# Substitutions in a minibinder against phosphoribosylglycinamide formyltransferase

Let's begin with the surface our binder covers. It lies on phosphoribosylglycinamide formyltransferase from Bacillales, and it spans several strands, their neighboring loops and a short helical stretch, mixing aromatic side chains with charged ones.

Here is the target, possibly just one domain of the protein: MDKHKQVETPAGLALLERLRTICTQFPEVQEKVDSFGHITFRVGDKPFVMLGERGLEASFSLKTTPHSQELLLHKGGYTKTPYIGQHGWVSVSGFTTPDWEEIEGLIQEGYLRTAPKRLAKLYREQQGQRR

And here is our starting design, a helical minibinder of 69 residues: NARRRYRERLLRKIIAFYKQNADEPVSQDLFFLAIAVEAAVQDGDDDDTDDFLRQLDALYREAVRAAAQ

Folding the sequences together gives this model.
Amino acid sequence: MDKHKQVETPAGLALLERLRTICTQFPEVQEKVDSFGHITFRVGDKPFVMLGERGLEASFSLKTTPHSQELLLHKGGYTKTPYIGQHGWVSVSGFTTPDWEEIEGLIQEGYLRTAPKRLAKLYREQQGQRR
Amino acid sequence: NARRRYRERLLRKIIAFYKQNADEPVSQDLFFLAIAVEAAVQDGDDDDTDDFLRQLDALYREAVRAAAQ
């Protein structure tokens, strides 16, 4: 008998697995379930990706910039996240077919803008060494 | 310090309401407003914090009133 709705649909679990694969590439990212039952990915205890499920629909939200948000909303496939959308957040429904290459880039941008300067620098140095 | 205690107490009430009313449309607004308050606090934006907190408190009171009817 569940008193809290968690991500449990096949579509929602697939989104979760994909987001985990992307987010674990970054230094010191933690996955935490928040007090509302949403799965969040955090750095410096600040979220930059959130995933939730309501009924049969899973969706996730990404921290972007106001400039990127404007482009994404115009392109389609993204919606403005209620309230925090004024700070550049967008949402993606699990009922769509996400452009995962684009979304991975957006998540990286969100991580770098959210992470403490030390971690952002560390990540950039690691990316430079991979060449 | 009293401002932080007020905020924390309000958030605990909202979390309790959300857990029992998650399917209600208003609960999504409560969630995103709570996140907006926390984000504004983390960014040090006192004006946005106060604005979102007022909106959150007002929406919570309305949601509780509506649920009591």

We take a ranked series of variants in order, comparing each with the best design so far. Every structure and outcome comes from computation, and none has been checked in the laboratory.

## D23E

With D23E, in a binder loop, predicted affinity is about the same. Glutamate keeps the backbone hydrogen bond to target Arg54 and adds one to the backbone of target Gly55, without evident benefit. We keep the starting design.

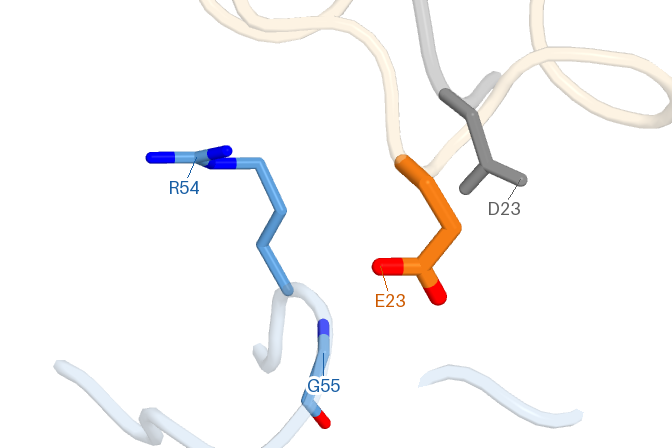
D23E beside target Arg54 and Gly55, with the old side chain gray, the new one orange and target residues blue. The close-ups each come from a single predicted structure, whose polar contacts are dashed; a bond that most other predictions lack is treated as absent in the text.

## Q42S

Q42S, in the binder's second helix, leaves predicted binding essentially unchanged. Glutamine hydrogen-bonds to the backbone of target Asp45 and rests against Lys46, while the shorter serine only grazes that lysine. Those contacts appear dispensable.

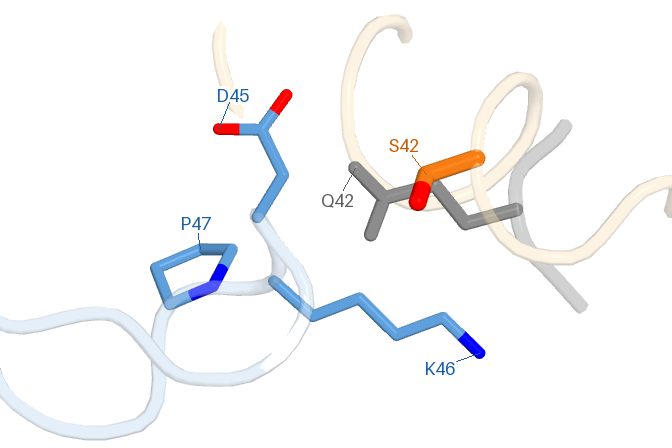
Q42S with target Asp45, Lys46 and Pro47.

## Q28H

The calculation is indifferent to Q28H, earlier in the same helix. Glutamine hardly reaches target Arg54, whereas the histidine ring lies against it. Closer contact alone does not seem to be enough.

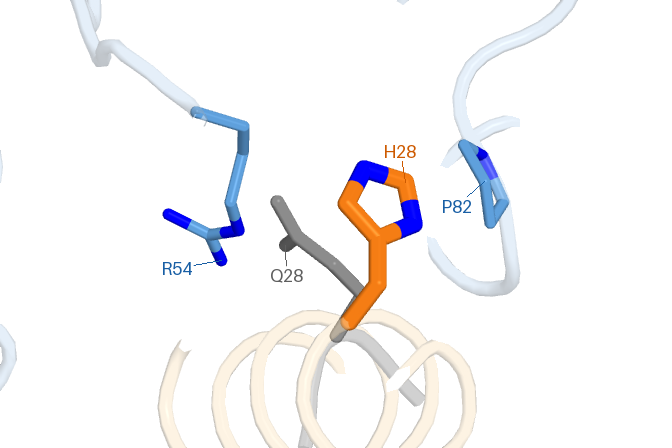
Q28H near target Arg54 and Pro82.

## Y18K

Y18K, in the first helix, is predicted to diminish binding. Tyrosine sits against target Phe36 and His38. The lysine design cannot be placed reliably, so we can only infer that a flexible, charged chain is a poor replacement for a ring among rings.

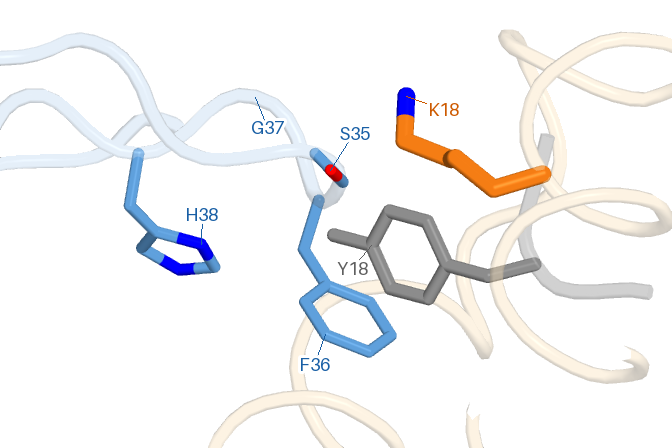
Y18K with target Ser35, Phe36, Gly37 and His38.

## F32K

With F32K, in the second helix, predicted affinity falls sharply. Phenylalanine covers target Thr81 and Pro82, and no dependable pose emerges for lysine. Plausibly, we lose nonpolar packing and bring a charge into a spot with little water to stabilize it.

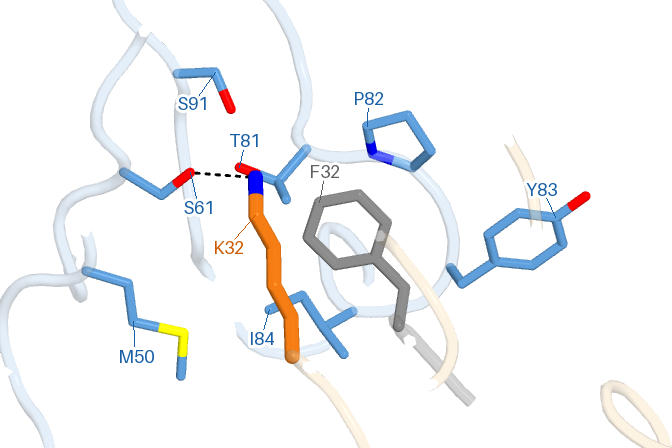
F32K among target residues including Thr81, Pro82, Tyr83 and Ile84.

## K19Q

Back in the first helix, K19Q makes little difference to predicted affinity. Lysine leans on target His4, while glutamine merely brushes target Ser35. The histidine contact probably contributes little.

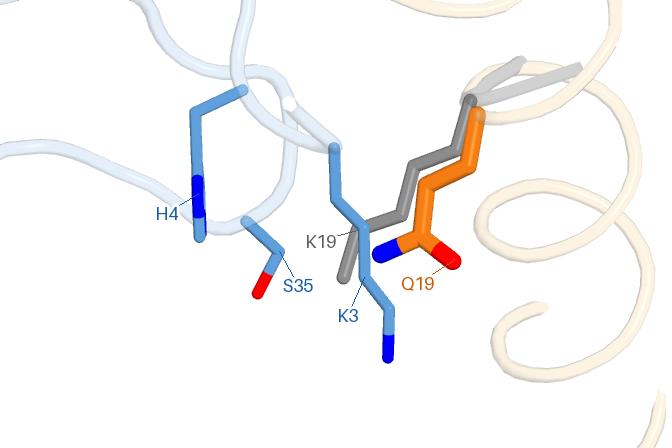
K19Q near target Lys3, His4 and Ser35.

## F31H

The F31H design is expected to bind about as well as the start. At this second-helix position, histidine preserves phenylalanine's contacts with target Phe36 and His38 and adds a hydrogen bond to target Asp34. That bond may just offset the cost of a smaller, more polar ring.

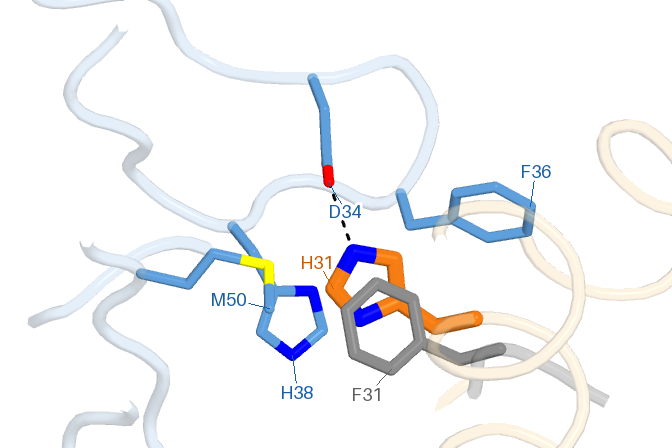
F31H with target Asp34, Phe36, His38 and Met50.

## A34G

A34G, one helical turn along, is disfavored by the calculation. The methyl group of binder Ala34 meets target Phe36, and the glycine design has no trustworthy pose. Losing that methyl may leave a gap, and glycine also tends to destabilize helices.

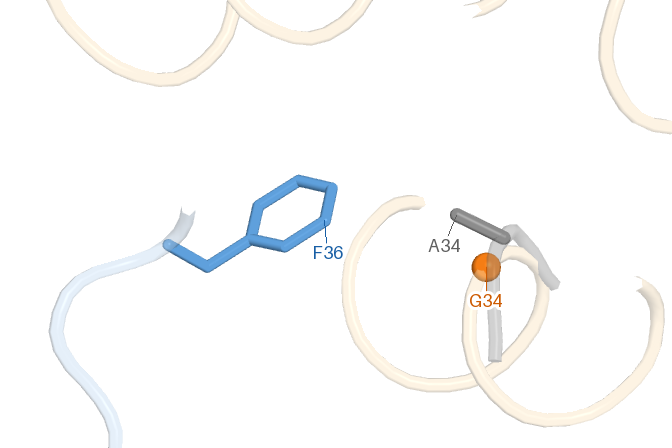
A34G beside target Phe36, with the variant laid onto the earlier design's pose.

## A39M

A39M, also in the second helix, is predicted to boost binding greatly. Alanine has no consistent contact with the target, but methionine reaches target Trp89. Its long, pliable side chain suits an aromatic face, and the gain likely comes from burying more nonpolar surface. This becomes the best design so far, and we carry Met39 forward.

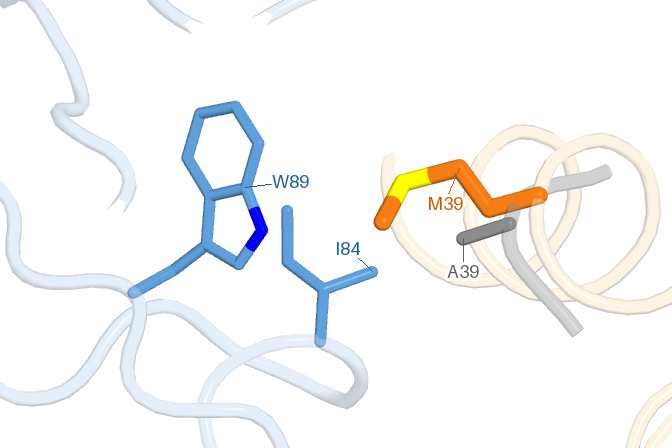
A39M with target Ile84 and Trp89.

## F32V

With F32V, predicted affinity is lower. In the Met39 design, binder Phe32 spans target Thr81, Pro82 and Ile84; valine meets Tyr83 and Ile84 instead. Elsewhere, binder Tyr18 gains a hydrogen bond to the backbone of target Phe36, and binder Met39 reaches target Pro47, but binder Ile35 and Phe52 lose target Ile84 and Gln86, respectively. Taken with lysine, this suggests the position needs a broad nonpolar side chain.

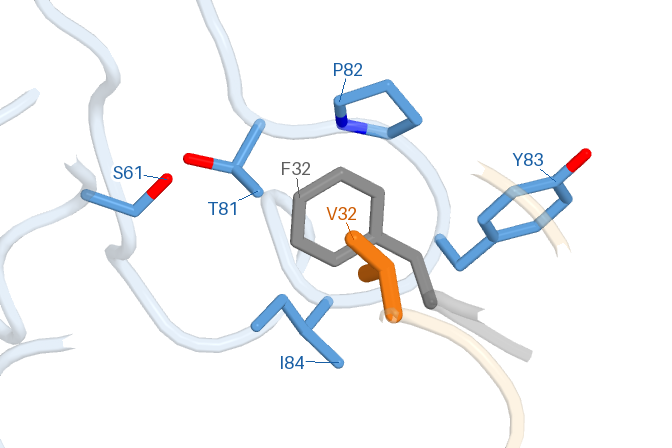
F32V with target Ser61, Thr81, Pro82, Tyr83 and Ile84.

## F31I

Predicted affinity holds steady with F31I. Here phenylalanine touches target Phe36, His38 and Met50, and isoleucine retains only Phe36. Binder Tyr18 also loses its hydrogen bond and packing with target His38. The contacts do not explain why these losses are tolerated.

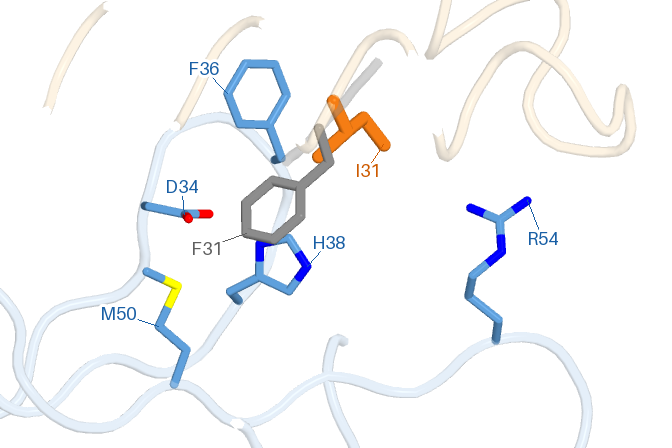
F31I among target residues including Phe36, His38 and Met50.

## Q55W

The Q55W design, altered in the third helix, is expected to be a weaker binder. Glutamine only skims target Tyr83, and tryptophan settles against it, but binder Phe31 loses target Met50. The bulky ring may nudge the binder out of its fit elsewhere.

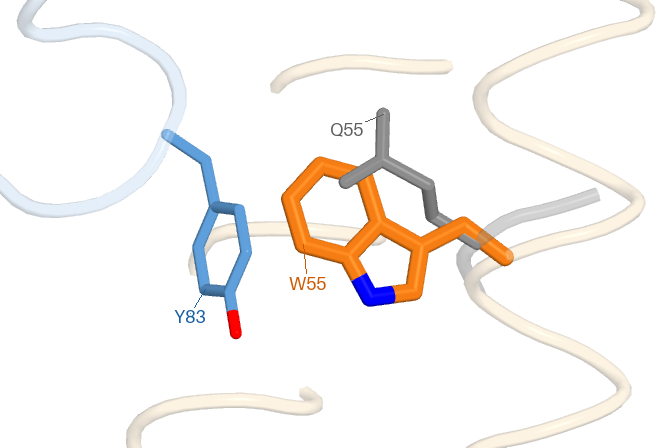
Q55W beside target Tyr83.

## A34E

A34E is strongly disfavored by the calculation. Like alanine, glutamate contacts target Phe36, but it brings a negative charge close to target Asp34. Binder Phe31 picks up target Asp34 and Thr40, while binder Ile15 loses target Phe36 and binder Tyr18 loses target His38. Repulsion and crowding are likely culprits. Recall glycine: alanine seems to fit between too little side chain and too much.

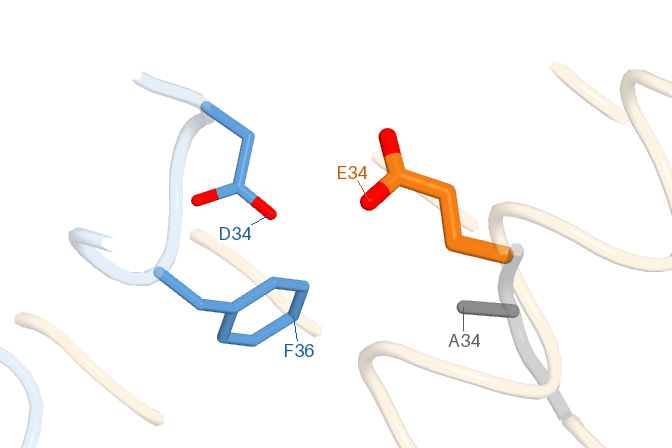
A34E with target Asp34 and Phe36.

## F31Y

With F31Y, predicted affinity rises by a large margin. Tyrosine keeps phenylalanine's packing against target Phe36, His38 and Met50, and adds a hydrogen bond to target Asp34, although binder Tyr18 no longer rests on target His38.

Histidine, tried before Met39 was present, also bonds to that aspartate yet brings no gain, and isoleucine is merely tolerated. The benefit may therefore require the hydrogen bond and the larger ring together. A39M/F31Y is now the best design so far.

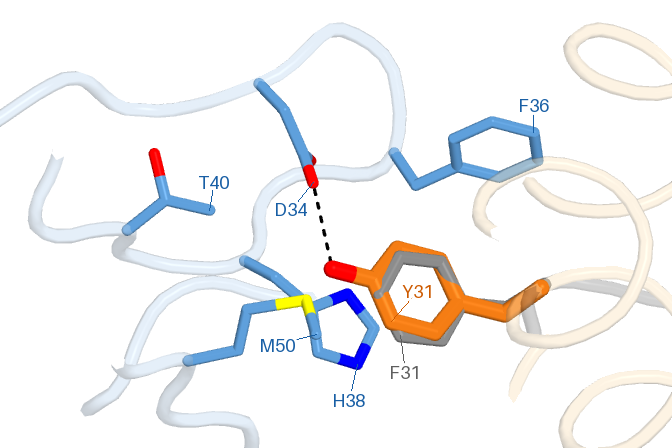
F31Y with target Asp34, Phe36, His38, Thr40 and Met50.

## D23E

On this new background, D23E again has no appreciable effect on predicted binding. Both aspartate and glutamate hydrogen-bond to the backbone of target Gly55. Glutamate also lies along target Arg54, and binder Tyr18 regains target His38, but these additions seem to matter little. Binder Asp23 stays.

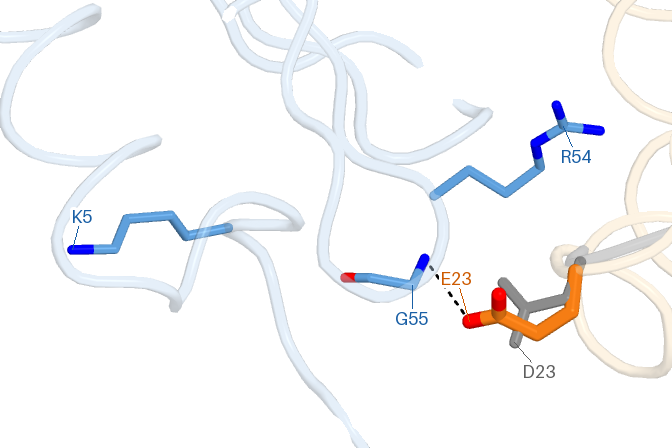
D23E near target Lys5, Arg54 and Gly55.

## E38Q

E38Q, in the second helix, is neither favored nor disfavored by the calculation. Glutamate forms a salt bridge with target Arg42, whereas glutamine finds no lasting partner. The bridge may only repay the cost of drawing two charges away from water.

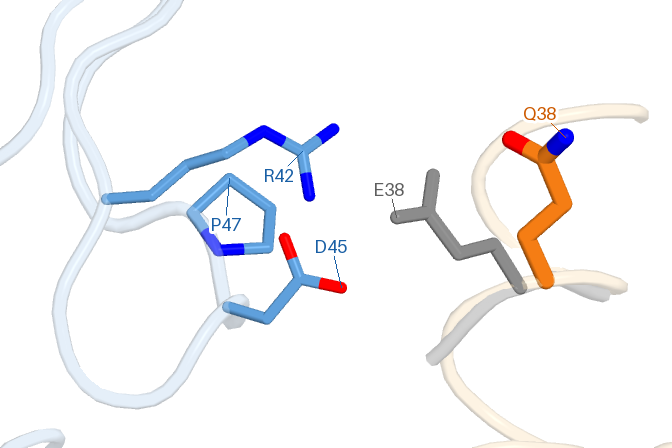
E38Q with target Arg42, Asp45 and Pro47.

## Q42E

Predicted affinity stays level with Q42E. Glutamate gives up glutamine's hydrogen bond to the backbone of target Asp45 and most of its contact with target Lys46. Binder Asp43 also loses its salt bridge to that lysine. As with serine, this polar patch looks forgiving.

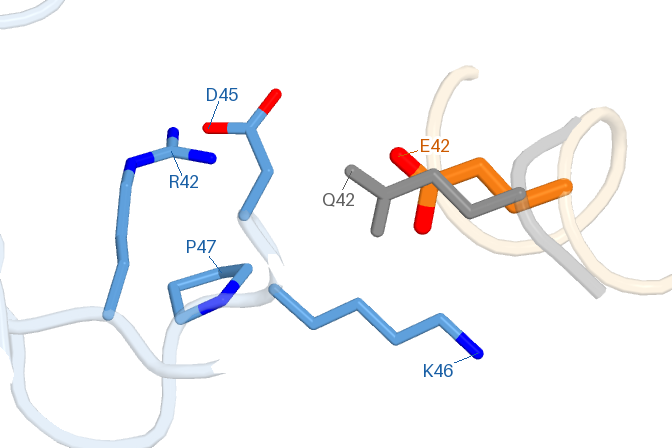
Q42E with target Arg42, Asp45, Lys46 and Pro47.

## E24V

E24V, in the loop between the binder's first two helices, lowers predicted affinity. Glutamate makes only glancing contact with target Arg54, and valine has no steady partner, so the effect is probably indirect. Binder Val26 and Leu30 now meet target Phe36 while binder Tyr18 leaves it. The hydrogen bond from binder Asp23 to target Gly55 disappears, as does the salt bridge from binder Asp43 to target Lys46. A branched, nonpolar residue may reshape the loop and shift the binder.

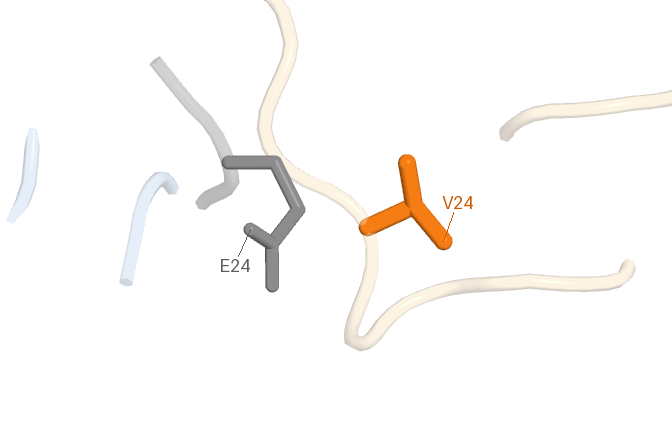
E24V, with the old binder laid onto the new pose and no target residue near enough to draw.

## A39M/F31Y

Our best design overall is A39M/F31Y, with a confidently modelled interface and far higher predicted affinity than the start. Each substitution enters on its own, so each earns credit for a large step.

Its sequence is: NARRRYRERLLRKIIAFYKQNADEPVSQDLYFLAIAVEMAVQDGDDDDTDDFLRQLDALYREAVRAAAQ

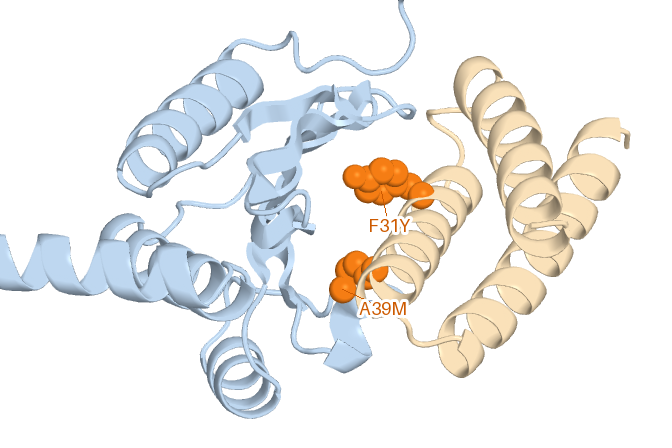
The whole final complex, with the target pale blue, the binder pale orange and the A39M/F31Y side chains as orange spheres.

So what does this target want? The predictions favor a largely nonpolar face on the binder's second helix. Met39 reaches target Ile84 and Trp89, a broad Phe32 covers target Thr81, Pro82 and Ile84, and Tyr31 combines ring packing with a hydrogen bond to target Asp34. Around target Phe36, they favor a small alanine at binder position 34 and an aromatic ring at 18. Binder Ile14, Ile15, Asp29, Leu33 and Ile35 complete the packing, though we have no variants to weigh them.

The polar binder positions 19, 23, 28, 38 and 42 tolerate the substitutions tried, and an extra contact there is no promise of tighter predicted binding. The calculations steer us away from lysine at binder positions 18 and 32, a smaller side chain at 32, glycine or a negative charge at 34, tryptophan at 55, and valine in the loop at 24.